Researcher: The target is the quinol monooxygenase YgiN from Prevotella, and the binder is a nanobody, with residues numbered sequentially along each chain.

Target: MVRVNSMFNVKDEADAQQVKQMARQLIEQSRLEEGNLSYDLFQGSTPTCLLFCETWLDNDAFKAHVASQHYTTIMPKIQKLIVGNKDLKIFEYE

Starting nanobody: EVQLLESGGGEVQPGGSLRLSCAASGFTVGTSVLSWYRQAPGKQREWVSVILDSGRTRYAESVKGRFTISRDNAKNTLYLQMSSLRAEDTAVYYCAKGQFYESGSLDPVTFYWGQGTLVTVKP

Where does the nanobody sit?

Modeller: Mainly on a helical stretch from target Asp60 to Thr73. CDR2 covers the Asp60 end, framework residues meet the other end, and CDR3 reaches across target Phe62 and Val66 toward the strand carrying Leu88. All structures and outcomes here are computed rather than measured, with each effect judged by comparing how predicted interfaces score.

Researcher: What does p.Val109Ala in CDR3 do?

Modeller: It is predicted to be tolerated, ranking about level with the start, which remains the working design. Valine rests against target Val66, whereas alanine has no steady partner. Binder Pro108 and Asp107 also lose contacts while Tyr101 and Leu106 gain some, so the loop may compensate by resettling.

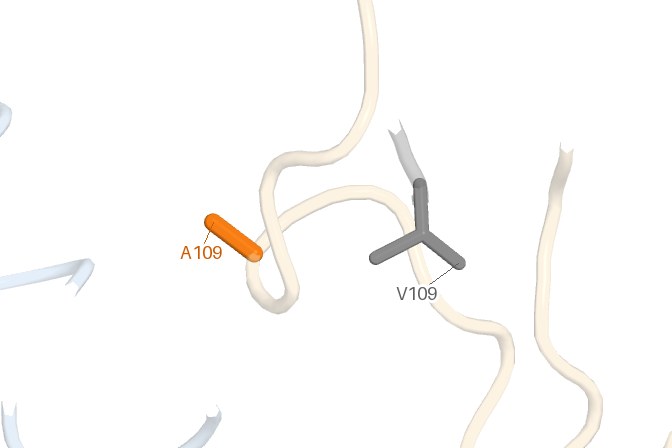
The p.Val109Ala change, with the old binder overlaid on the new pose, shows the old side chain in gray and the new in orange, with no target residue (blue in other close-ups) near enough to draw. Each close-up shows one of several predicted models, with close polar atoms joined by dashes; a bond that most other predictions lack is treated as absent in the text.

Researcher: And p.Ser54Asp, p.Ser105Leu and p.Asp107Glu together?

Modeller: That mutant ranks far lower and cannot be placed reliably. In the working design, Ser54 in CDR2 hydrogen-bonds to target Asp60, and Asp107 in CDR3 to target Tyr71 and Gln79. A new carboxylate beside Asp60 could be repelled, though the changes cannot be separated.

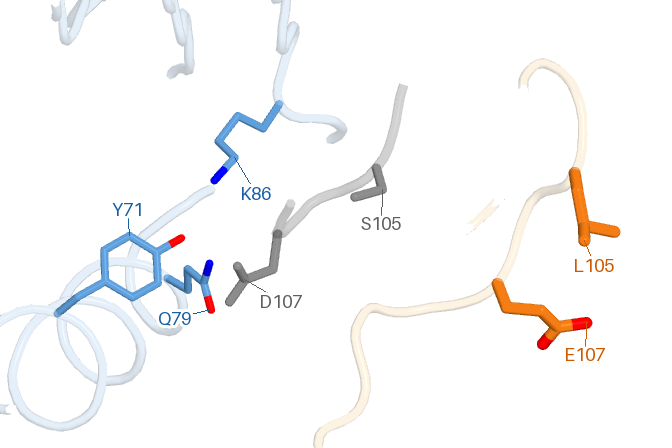
The p.Asp107Glu and p.Ser105Leu changes are overlaid on the earlier pose beside target Tyr71, Gln79 and Lys86.

Researcher: What about p.Asp53Tyr, p.Tyr101Trp and p.Glu102Phe?

Modeller: The calculation strongly disfavors them and gives no dependable pose. Binder Asp53 lies near the like charge of target Asp60, but also forms a salt bridge with target Lys63, which tyrosine cannot replace. The other two positions only graze target Ile90 beforehand.

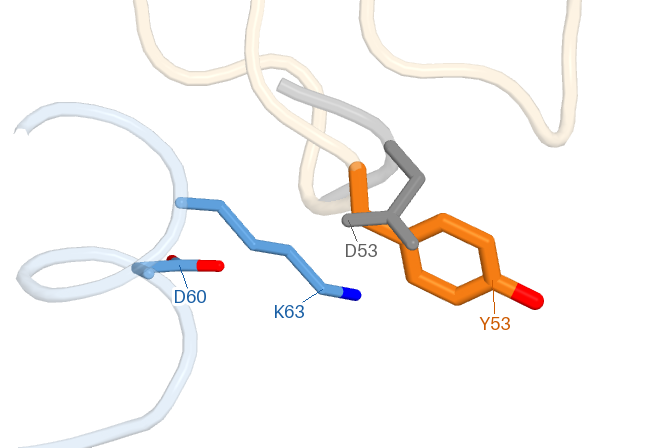
The p.Asp53Tyr change is laid onto the earlier pose with target Asp60 and Lys63.

Researcher: How does p.Phe111Tyr in CDR3 fare?

Modeller: Predicted binding is reduced. The ring still lies against target Thr72 and gains hydrogen bonds to the backbone of target Val66 and Ala67, but binder Trp47 loses its packing with target Ser68. The new bonds may not repay the cost of taking a hydroxyl out of water.

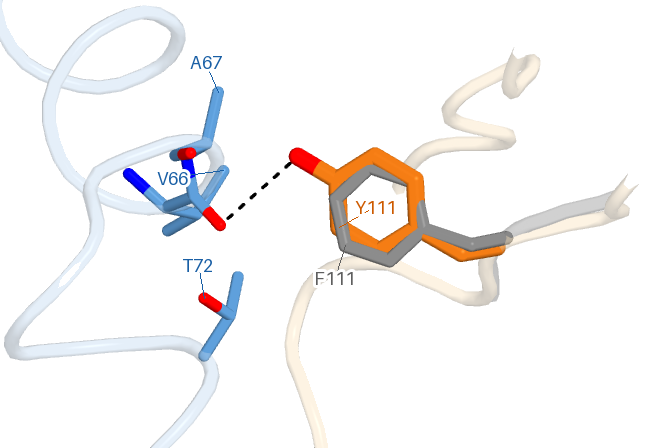
The p.Phe111Tyr change appears with target Val66, Ala67 and Thr72.

Researcher: Suppose CDR2 takes p.Leu52Asn, p.Asp53Trp and p.Arg58Lys.

Modeller: This is predicted to be very damaging, and the placement becomes uncertain. Binder Leu52 normally covers target Asp60, Lys63 and Ala64, while binder Arg58 hydrogen-bonds to the backbone of target Glu34. Altering both and removing the Asp53 salt bridge plausibly undermines the loop's grip.

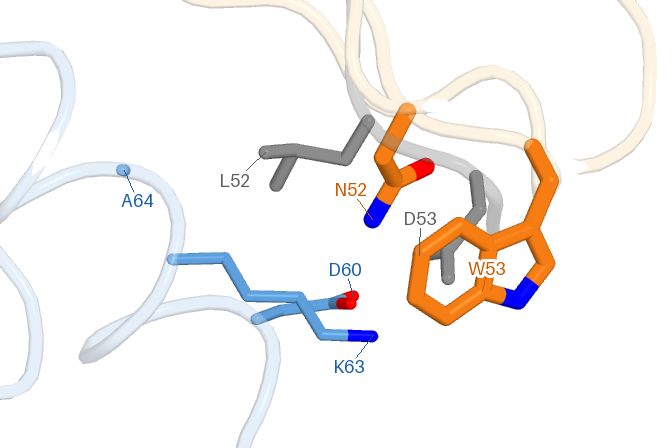
The p.Asp53Trp and p.Leu52Asn changes are superimposed on the earlier pose near target Asp60, Lys63 and Ala64.

Researcher: And p.Leu52His with p.Leu106Tyr and p.Asp107Tyr?

Modeller: Predicted binding is greatly reduced, with no trustworthy pose. Binder Leu106 bonds to target Lys86 through its backbone, so a larger side chain offers that bond nothing. Crowding in CDR3 or the loss of Leu52 packing could be responsible.

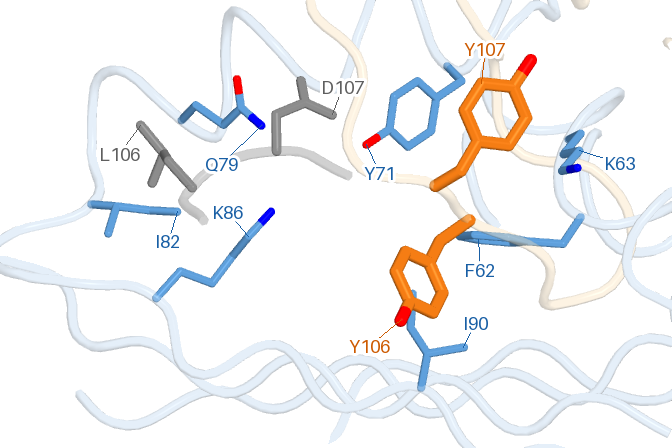
The p.Leu106Tyr and p.Asp107Tyr changes are set on the earlier pose among target Phe62, Lys63, Tyr71, Gln79, Ile82, Lys86 and Ile90.

Researcher: What follows from p.Phe100Glu, p.Glu102Phe and p.Ser105Leu in CDR3?

Modeller: They are predicted to diminish binding sharply, leaving the arrangement unresolved. Of the original residues, only Phe100 packs firmly, against target Lys63 and Val66. Glutamate might pair with the lysine, but it lacks the ring's broad nonpolar face.

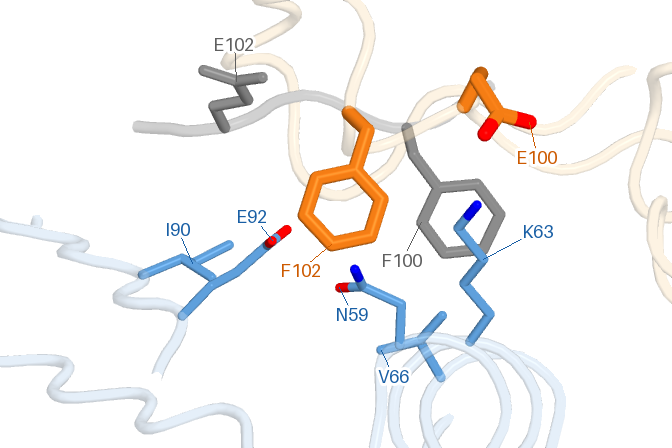
The p.Glu102Phe and p.Phe100Glu changes are overlaid on the earlier pose with target Asn59, Lys63, Val66, Ile90 and Glu92.

Researcher: What about p.Glu102Gly?

Modeller: It is favored by the calculation and enters the working design. Glutamate only brushes target Ile90, and glycine only brushes target Leu88 and Ile90, so contacts do not explain the gain. Glycine may let CDR3 turn more easily beside the strand.

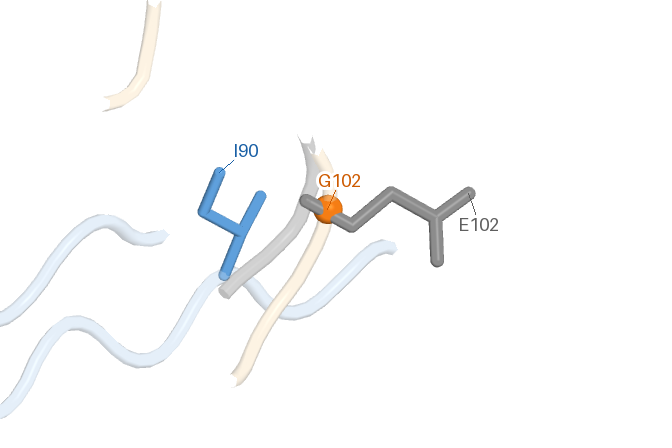
The p.Glu102Gly change is shown beside target Ile90.

Researcher: And nearby p.Ser105Tyr?

Modeller: It ranks far below the new working design. Serine skims target Lys86 and Leu88, and tyrosine packs against Leu88. However, binder Ser103 and Gly104 lose their hydrogen bonds to the backbone of target Ile90 and Leu88, respectively, and binder Pro108 leaves target Phe62. The ring seems to gain its contact by displacing the loop.

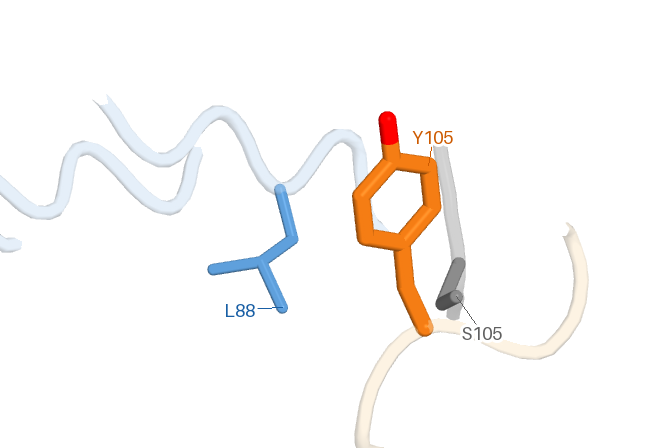
The p.Ser105Tyr change appears next to target Leu88.

Researcher: How does p.Ser103Tyr compare?

Modeller: It is disfavored by the calculation. The hydrogen bond to the backbone of target Ile90 persists, and tyrosine adds packing against target Lys89. Those contacts do not account for the decline, though this turn may prefer a small residue.

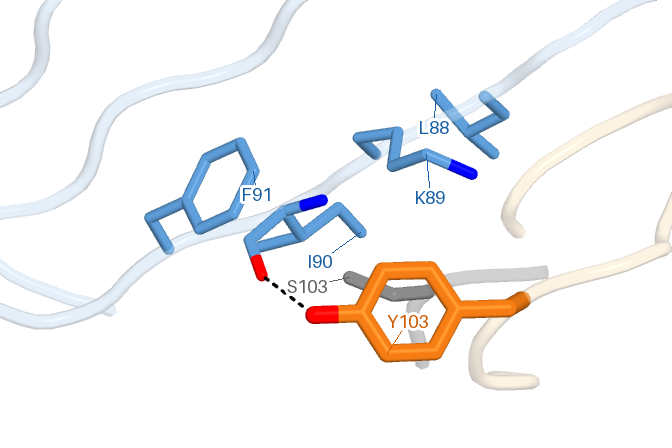
The p.Ser103Tyr change is drawn with target Leu88, Lys89, Ile90 and Phe91.

Researcher: Take p.Leu52Phe, p.Leu106Arg and p.Val109Ala.

Modeller: Together they are predicted to be severely damaging. Phenylalanine keeps leucine's partners, but Arg106 lacks the backbone bond to target Lys86, and Ala109 hardly reaches target Val66. Binder Phe111 gains packing against target Val66 and Ala67, while framework Trp47 loses its hold on target Gln69. The nanobody may be shifting on the helical surface.

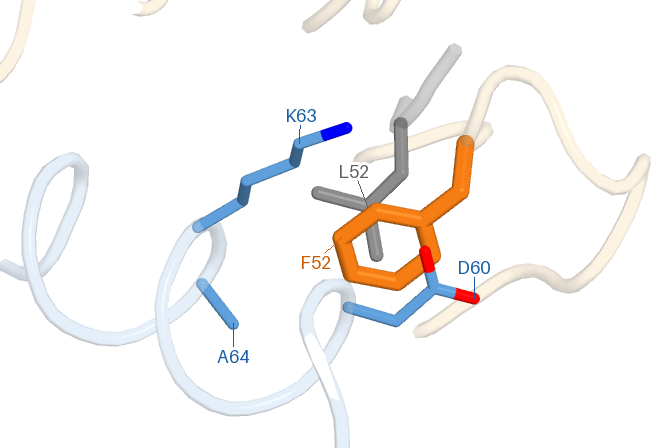
The p.Leu52Phe change is shown with target Asp60, Lys63 and Ala64.

Researcher: What of p.Leu52His, p.Pro108Ile and p.Phe111Ile?

Modeller: The mutant ranks much lower, without a reliable placement. Besides Leu52, it replaces Pro108, which lies against target Phe62 and Leu88, and Phe111, which meets target Thr72. Any of these reshaped packing surfaces could contribute.

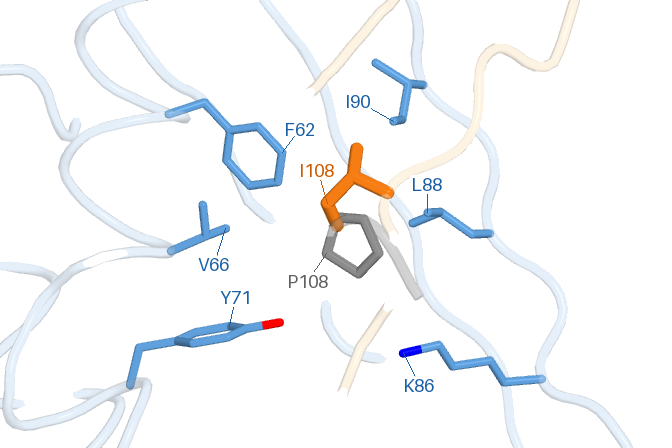
The p.Pro108Ile change appears among target Phe62, Val66, Tyr71, Lys86, Leu88 and Ile90.

Researcher: And p.Ser54Gly, p.Phe100Val and p.Phe111Leu?

Modeller: These are heavily disfavored by the calculation, and no clear pose emerges. Glycine has no hydroxyl to offer target Asp60, and the smaller aliphatic side chains may not cover what the phenylalanines do around target Lys63, Val66 and Thr72.

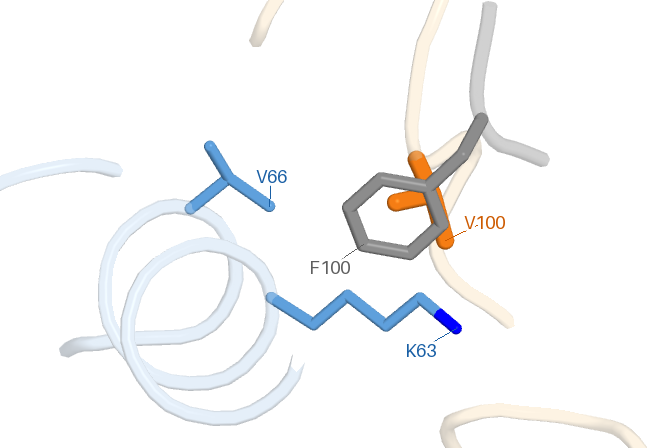
The p.Phe100Val change is drawn beside target Lys63 and Val66.

Researcher: What does p.Gly98Ile at the base of CDR3 do?

Modeller: It is predicted to boost binding greatly and joins the working design. Glycine has no lasting contact, whereas isoleucine packs against target Ala67, probably filling a gap over that small nonpolar residue. Binder Phe100 gains target Phe62 as Pro108 loses it, binder Phe111 reaches target Val66, and binder Arg58 forms a salt bridge with target Glu33.

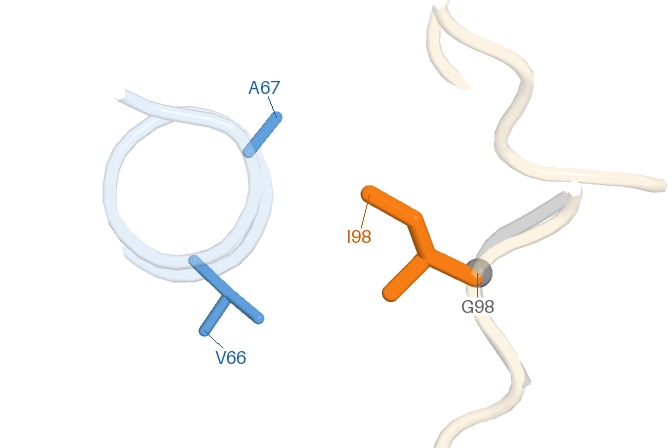
The p.Gly98Ile change is shown with target Val66 and Ala67.

Researcher: How about p.Arg56Tyr, p.Phe100Thr and p.Ser103Tyr?

Modeller: Predicted binding is steeply reduced, and the pose is uncertain. CDR2 gives up the Arg56 salt bridge to target Glu34, and threonine is unlikely to span target Phe62, Lys63 and Val66 as Phe100 does. The Ser103 change, disfavored alone earlier, may add to the cost.

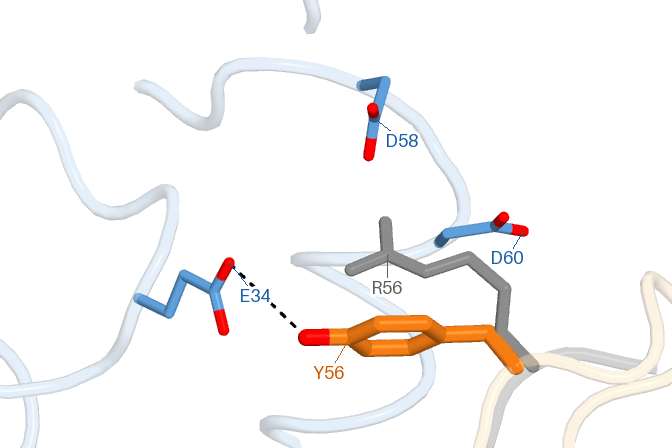
The p.Arg56Tyr change appears with target Glu34, Asp58 and Asp60.

Researcher: And p.Leu52Glu, p.Ser103Tyr and p.Phe111Tyr?

Modeller: This combination ranks far lower and has no convincing placement. Each tyrosine change is disfavored alone in an earlier design, and glutamate brings a negative charge to where leucine packs against target Asp60, so repulsion may compound the loss.

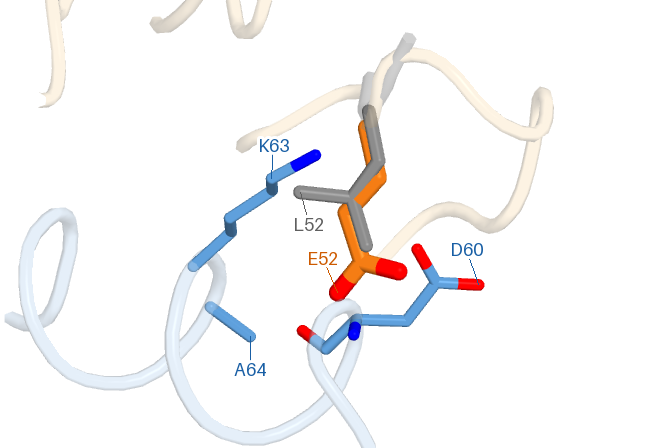
The p.Leu52Glu change is drawn near target Asp60, Lys63 and Ala64.

Researcher: What happens with p.Asp107Asn?

Modeller: Predicted binding is essentially unchanged, and the working design keeps aspartate. By now Asp107 only grazes target Gln79 and Lys86, and asparagine finds no stable partner, so the charge seems to matter little here.

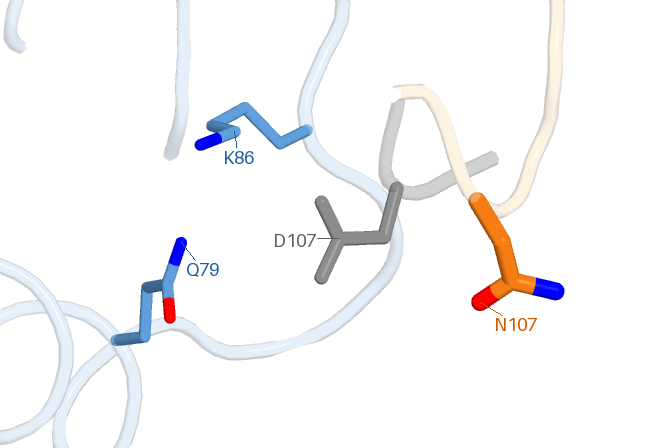
The p.Asp107Asn change is shown beside target Gln79 and Lys86.

Researcher: And p.Leu106Arg, p.Pro108Val and p.Val109Ala?

Modeller: The set is predicted to be advantageous and is carried forward. Val108 packs against target Phe62 and Leu88, where proline holds only Leu88. Position 106 stays peripheral near target Lys86, and Ala109 retreats from target Val66. Binder Leu52 loses target Ala64, and the Arg58 bridge to target Glu33 goes. Valine may fit the nonpolar patch better, but no mutant isolates it.

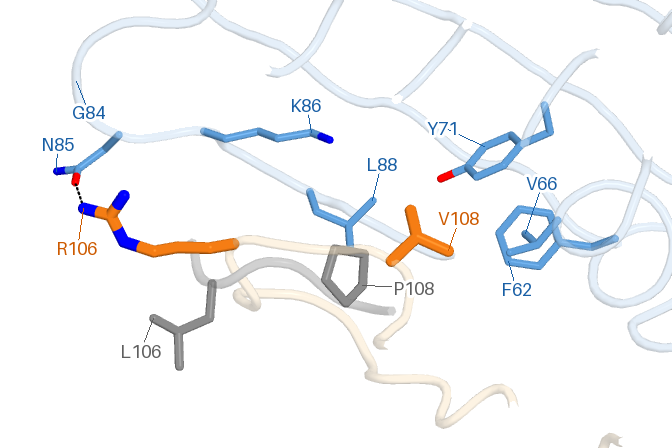
The p.Pro108Val and p.Leu106Arg changes appear with target Phe62, Val66, Tyr71, Gly84, Asn85, Lys86 and Leu88.

Researcher: Which design ranks highest overall?

Modeller: The one carrying p.Gly98Ile, p.Glu102Gly, p.Leu106Arg, p.Pro108Val and p.Val109Ala. It ranks far above the start, with a confidently predicted interface.

Its sequence: EVQLLESGGGEVQPGGSLRLSCAASGFTVGTSVLSWYRQAPGKQREWVSVILDSGRTRYAESVKGRFTISRDNAKNTLYLQMSSLRAEDTAVYYCAKIQFYGSGSRDVATFYWGQGTLVTVKP

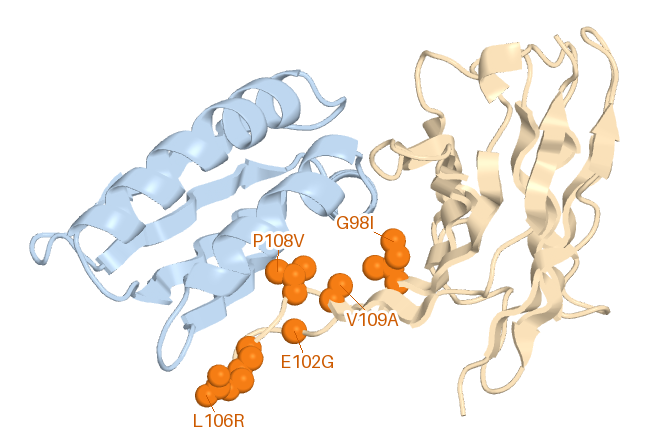
The whole final complex shows the target in pale blue and the binder in pale orange, with side chains that differ from the start as orange spheres.

Researcher: So what does this target want from a binder?

Modeller: The predictions favor nonpolar cover from CDR3: Ile98 on target Ala67, Phe100 across target Phe62, Lys63 and Val66, Val108 on target Phe62 and Leu88, and Phe111 on target Val66 and Thr72. Framework Tyr37, Gln44, Arg45 and Trp47 support this along target Ala67 to Thr73.

In CDR2, the favored design keeps Leu52 for packing, acidic Asp53 for target Lys63, Ser54 as a hydrogen-bond partner for target Asp60, and basic Arg56 and Arg58 for target Asp60 and Glu34. These positions change only in combinations, so their individual needs are less certain.

Beside the target strand, the predictions favor small residues at binder positions 102 to 105, with Ser103 and Gly104 bonding to its backbone. They argue against tyrosine at 103, 105 or 111, even though each adds contacts, and more tentatively against shrinking Phe100 or adding negative charge near target Asp60.